Client: My target is an ASCH/PUA domain-containing protein from Bacillales, possibly just one domain of it. Its sequence is: MSNQKHELKILPEYFQAVWDRTKTFEIRKNDRSFSVGDTLVLKEWTASEGYTGSAIVLNVTYLFDDLAFLKEGYVILGLSDYISREGLGDEN

My starting design is an 85-residue minibinder: MSLEAIIKALNDLVRIAMELIEKGEELTQEIIKEVLKKHGVSIEALLSHMIDRAKNGKLFANPETRDARKLVFKVKIDLHIEMQQ

The two are predicted to dock like this:
Amino acid sequence: MSNQKHELKILPEYFQAVWDRTKTFEIRKNDRSFSVGDTLVLKEWTASEGYTGSAIVLNVTYLFDDLAFLKEGYVILGLSDYISREGLGDEN
Amino acid sequence: MSLEAIIKALNDLVRIAMELIEKGEELTQEIIKEVLKKHGVSIEALLSHMIDRAKNGKLFANPETRDARKLVFKVKIDLHIEMQQ
């Protein structure tokens, strides 16, 4: 079964937290029609420098969109452990 | 950061939230930040734990703490969204 692939910008602080496995979720406006099983490519990014060259690839394991807790249009995405991680800008 | 520290921080927030609900007072983001600082726990770690507990149907299972836990969860989600902006 194919899943959708979504590339998402993520600020360095949150990127590091996902990298270290202390942050196992993302909260996003659901403008991409996210589904369980989809692939996320979290690309580290800053407004001043753009993409840093670092990325984390993982899957969506869980969706939570209860309006009692979230503004309309927002979703919490549960994250799998990473499939791959790539640090700053080298061929590796 | 240890699971023990995360659970202690959550228990503190729940106790405070229960008192605030009894008084009809607001659980502010500043209160949450101070409790997290006291226990050395990041917002990301606590929220990750709470989301996992919610996914497994355990976060709100105890009716005595249910309303307080819902309040803590809501305010922390709002705080995280604000920090991402």
């Amino acid at each position: 079964m194919s899943n959708q692939k979504h590339e998402l910008k993520i600020l360095p602080e949150y990127f590091q937290a996902v990298w270290d496995r202390t942050k196992t979720f993302e909260i996003r406006k659901n403008d991409r029609s996210f589904s369980v099983g989809d692939t996320l490519v979290l690309k580290e990014w800053t407004a001043s420098e753009g993409y840093t060259g670092s990325a984390i690839v993982l899957n969506v394991t869980y969706l939570f969109d209860d309006l009692a807790f979230l503004k309309e249009g927002y979703v919490i995405l549960g994250l799998s452990d990473y499939i791959s991680r790539e640090g700053l800008g080298d061929e590796n | 950061m240890s699971l023990e520290a995360i659970i202690k921080a959550l228990n503190d927030l729940v106790r405070i939230a229960m008192e605030l609900i009894e008084k009809g007072e607001e659980l502010t983001q500043e209160i949450i930040k101070e409790v997290l600082k006291k226990h050395g726990v990041s917002i990301e770690a606590l929220l990750s734990h709470m989301i996992d507990r919610a996914k497994n149907g355990k976060l709100f299972a105890n009716p005595e703490t249910r309303d307080a836990r819902k309040l803590v969860f809501k305010v922390k989600i709002d705080l995280h969204i604000e920090m991402q902006q």

What is the site like?

Consultant: It is largely hydrophobic. The target's strands supply F25, I27, Y62, F64 and I76, with helical Y14 and loop residue F69 alongside. E13, T22, K23, T24 and T61 add polar groups. The structures and outcomes here are computer predictions, with no binding measurements behind them. Each variant is compared with the reference, the best design so far.

Client: What do S48V and A54L do together in the binder's helix 3?

Consultant: The modelled interface deteriorates. In the reference, S48 hydrogen-bonds to the target's T24 and the backbone of T22 and T24, while A54 only grazes Y62. Valine has no hydroxyl for those bonds, but the variant cannot be placed reliably, and this pair alone doesn't assign blame.

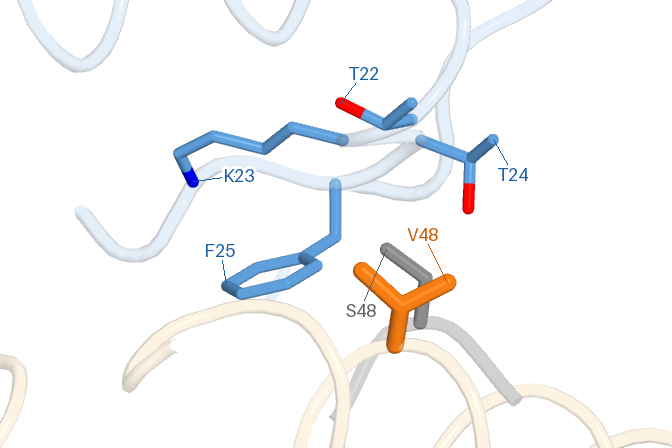
S48V beside target T22, K23, T24 and F25, with the old side chain gray, the new one orange and target residues blue. In every panel, a dashed line is a polar contact in that particular model; a bond that most other predictions lack is treated as absent in the text.

Client: And I51M with K74E?

Consultant: Predicted binding is sharply reduced. I51 in helix 3 normally nestles among the target's F25, Y62 and I76, and K74 in helix 4 rests against its F69. No dependable pose emerges, so either mutation could be responsible.

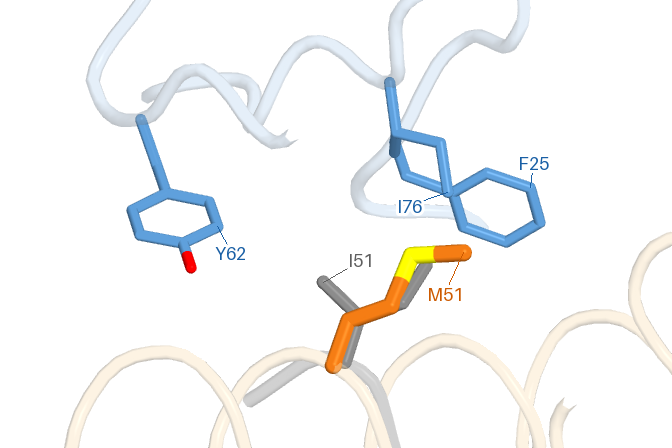
I51M with target F25, Y62 and I76.

Client: What about A54L alone?

Consultant: The modelled interaction gets much stronger, and this becomes the reference. Leucine packs against the target's Y62 and F64, probably covering aromatic surface that alanine is too short to reach. Binder K55 also gains a hydrogen bond to target T61. That points to S48V as the trouble in the earlier pair.

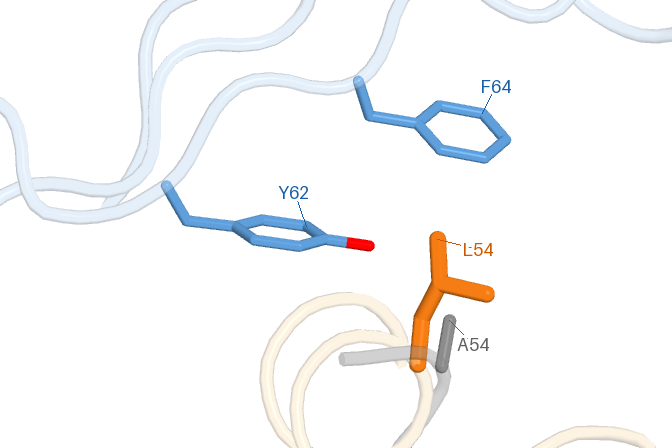
A54L with target Y62 and F64.

Client: And K74E alone?

Consultant: The modelled interface deteriorates badly, leaving no trustworthy pose. Lysine's long hydrocarbon stem may suit the target's F69 better than a shorter, negatively charged glutamate. Since K74E is so damaging by itself, the effect of I51M remains unknown.

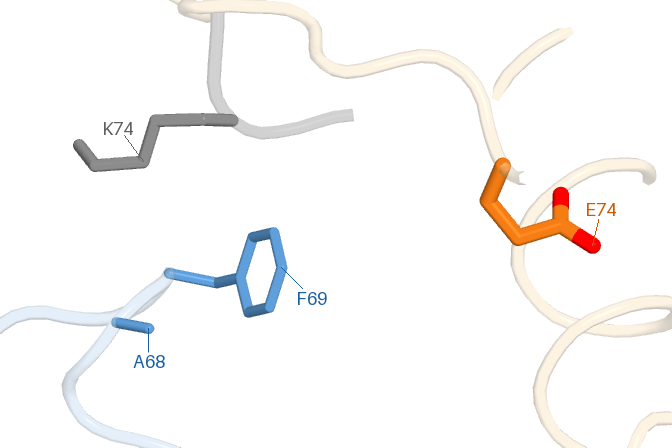
K74E laid onto the earlier design's pose, near target A68 and F69.

Client: How does E4K with D78N fare?

Consultant: Predicted binding is greatly reduced. These positions, in helices 1 and 4, have no lasting target contact before or after. Binder S48 stops packing against target F25, but the contacts don't explain so large a drop.

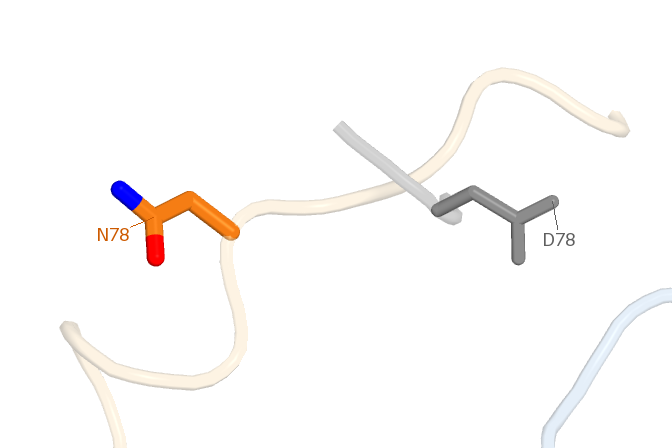
D78N, with the old binder laid onto the new pose and no target residue close enough to draw.

Client: What happens with K55T in helix 3?

Consultant: The modelled interaction gets much weaker. Threonine still touches the target's Y62 but loses lysine's hydrogen bond to T61. Binder I51 also loses contact with Y62, though S48 gains packing against T24. A short, branched side chain seems to fit this edge poorly.

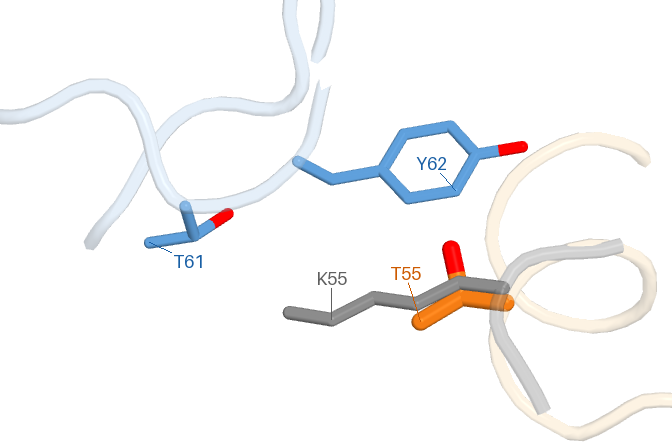
K55T with target T61 and Y62.

Client: And D12E?

Consultant: Predicted binding is essentially unchanged, so the reference stays. This helix 1 position keeps its charge, and neither residue engages the target steadily.

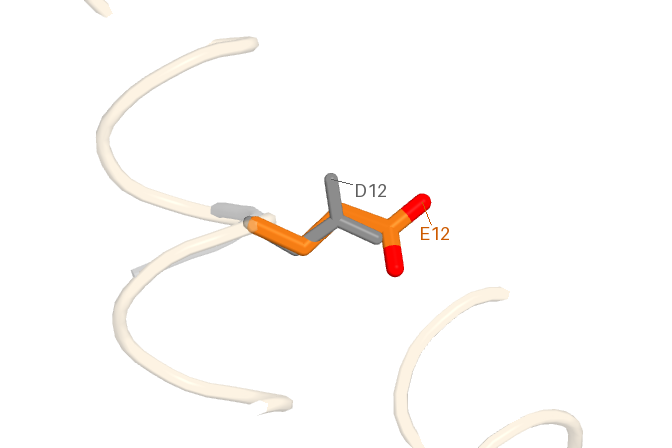
D12E, with no target residue close enough to draw.

Client: What about H49Y with K76A?

Consultant: The modelled interface improves, and both mutations are carried forward. Neither binder position, in helices 3 and 4, makes steady target contact before or after, and S48 loses its packing against target F25. The contacts don't account for the gain. Alanine's preference for helices might help, but neither mutation can be credited separately.

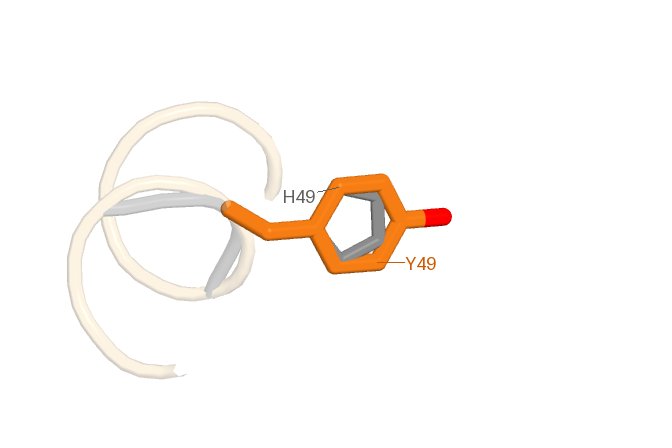
H49Y, with no target residue near enough to show.

Client: What does K55R do?

Consultant: It leaves predicted binding about the same and isn't kept. In the current reference, lysine packs only against the target's Y62. Arginine retains that, packs against T61 and hydrogen-bonds to it, backbone included, while binder S48 regains F25. Another long, positive side chain appears acceptable, but the extra bonds bring no clear benefit.

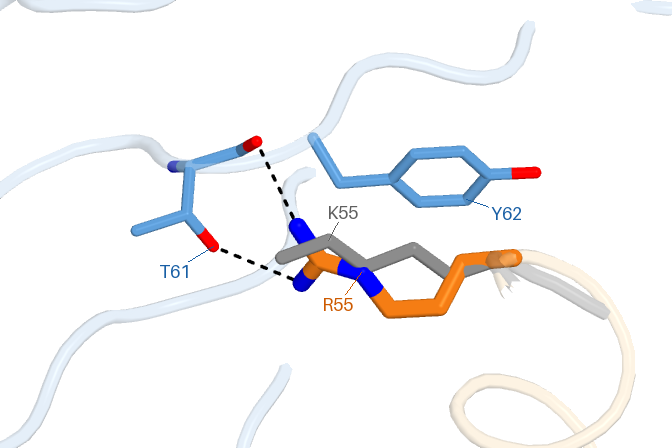
K55R with target T61 and Y62.

Client: And S48L with I51A?

Consultant: The modelled interaction becomes far weaker, with no reliable placement. Leucine cannot make serine's hydrogen bonds to the target's T22 and T24, and alanine offers little to fill isoleucine's place among F25, Y62 and I76. Either loss could matter.

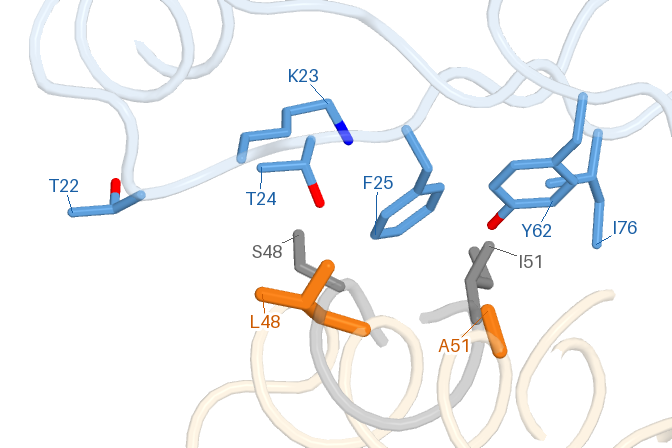
S48L and I51A with target T22, T24, F25, Y62 and I76.

Client: How about H39Y with D78K?

Consultant: Predicted binding is effectively unchanged, and the reference stands. Neither position, in helices 2 and 4, holds a target contact in either form. Binder D78 therefore seems replaceable, although that doesn't settle the earlier result for E4K with D78N.

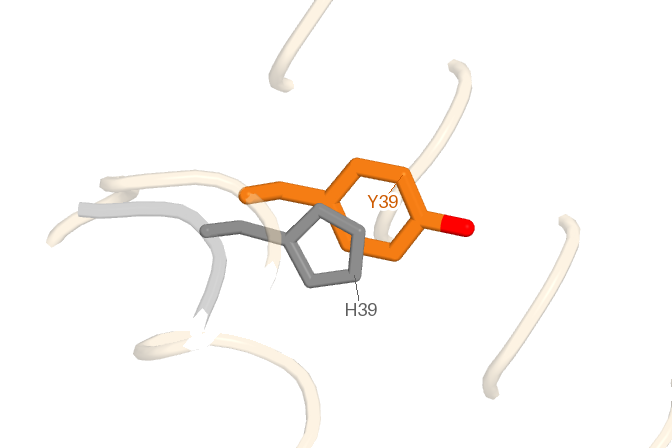
H39Y, with no target residue within drawing range.

Client: What comes of L47W with H80L?

Consultant: The modelled interface deteriorates severely. L47 in helix 3 normally meets the target's F25, and H80 in helix 4 lies against Y14, F25 and I27. Tryptophan may crowd this patch, or leucine may be a poor substitute for histidine's flat ring. Without a credible pose, both remain guesses.

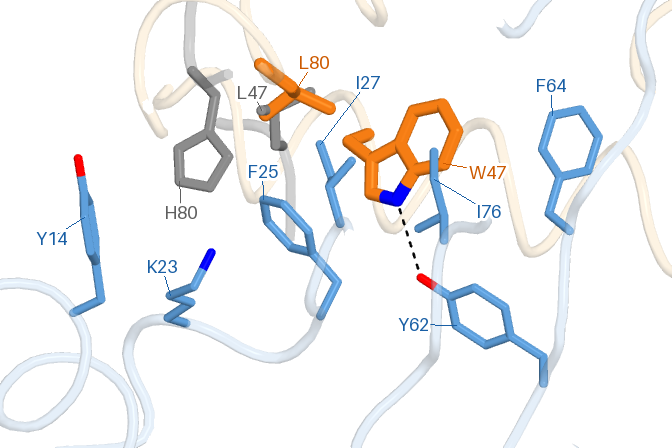
L47W and H80L with target residues including Y14, F25 and I27.

Client: And L47F alone?

Consultant: Predicted binding is reduced. Phenylalanine keeps leucine's contact with the target's F25 and also reaches I27 and I76. Binder I77 picks up target F69 and L70, but binder K74 loses F69. The larger ring may shift the neighboring packing unfavorably.

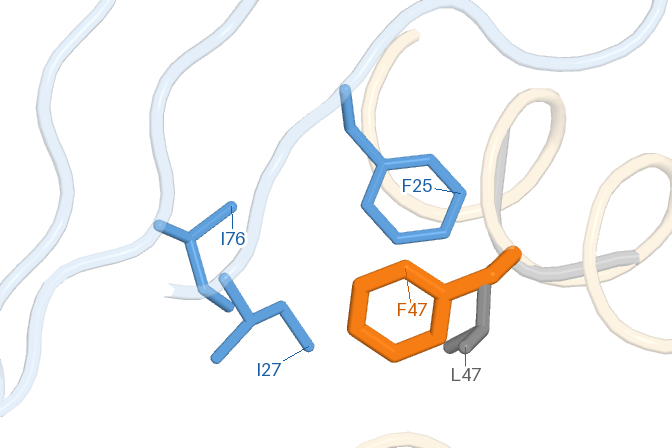
L47F with target F25, I27 and I76.

Client: What about A45V with K55V, both in helix 3?

Consultant: The modelled interaction gets weaker. Position 45 only brushes the target's T22 either way. V55 still meets target Y62, but binder L54 no longer does. This resembles K55T, again suggesting that short, branched residues disturb packing around Y62, though A45V may contribute.

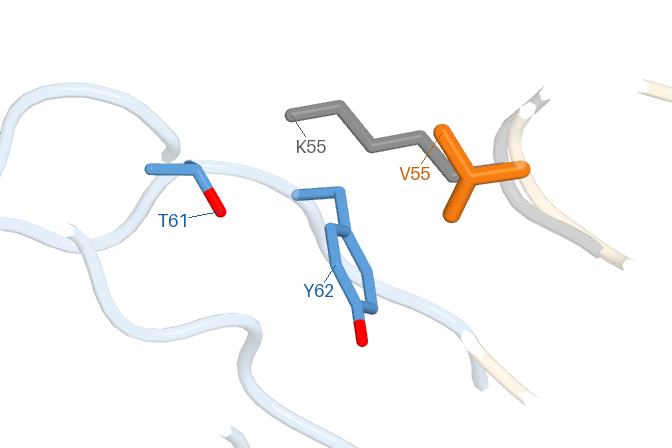
K55V with target T61 and Y62.

Client: How does E44R in helix 3 fare?

Consultant: The modelled interface deteriorates. Glutamate packs against the target's Y14 and K23, despite sitting near the like-charged E13. Arginine forms a salt bridge with E13 and keeps K23, but loses Y14. That lost packing, or a positive charge beside K23, may outweigh the bridge.

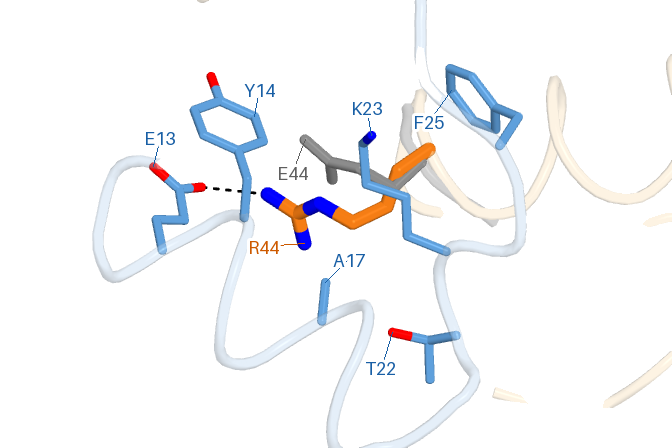
E44R with target residues including E13, Y14 and K23.

Client: And E44T with L47E?

Consultant: Here predicted binding is reduced. T44 keeps the target's Y14 and K23 and adds F25. E47 still touches F25, but puts a charge against a hydrophobic ring, which is plausibly costly. Binder H80 and M83 both lose their contacts with Y14. In exchange, binder S48 gains F25, I81 gains target Y74, and Q84 hydrogen-bonds to the backbone of I27. The two mutations' effects can't be separated.

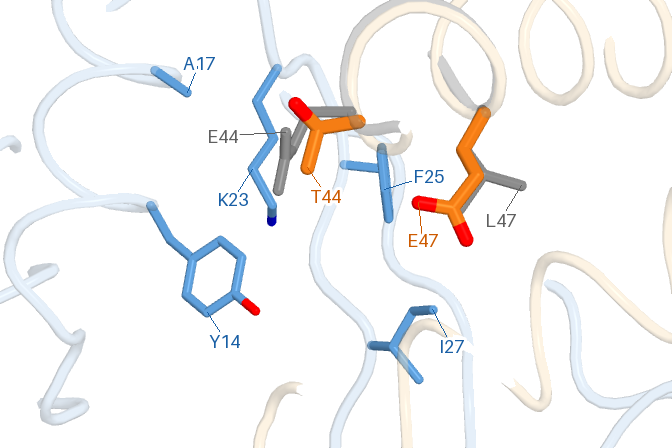
E44T and L47E with target residues including Y14, K23 and F25.

Client: Which design is best overall?

Consultant: The one carrying H49Y, A54L and K76A. Its predicted binding is greatly improved over the start, and its interface is modelled with confidence. Its sequence is: MSLEAIIKALNDLVRIAMELIEKGEELTQEIIKEVLKKHGVSIEALLSYMIDRLKNGKLFANPETRDARKLVFKVAIDLHIEMQQ

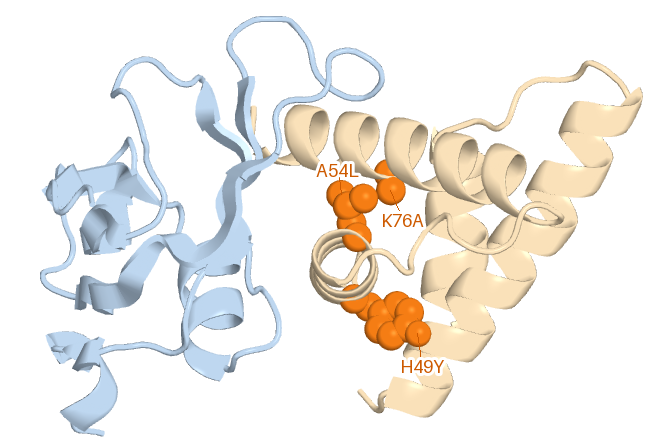
The whole final complex, with the target pale blue, the binder pale orange and the side chains that differ from the start as orange spheres.

Client: So what does this target want from a binder?

Consultant: The predictions favor well-fitted hydrophobic packing with polar support at the edges. The clearest gain is leucine at binder position 54, against the target's Y62 and F64. Binder L47, I51, I77 and I81 cover the patch formed by F25, I27, Y62 and I76, while binder F60, K70, F73 and K74 gather around F69. Binder H80, M83 and Q84 engage Y14, though many of these residues are never varied alone.

At the edges, the predictions favor a small hydrogen-bonding serine at 48, lysine or arginine at 55, and glutamate over arginine at 44. They disfavor glutamate at 74, short, branched residues at 55 and phenylalanine at 47. With less certainty, they also argue against hydrophobic residues at 48 and tryptophan or a charge at 47. Extra contacts alone don't ensure stronger predicted binding, and positions outside the interface can still matter.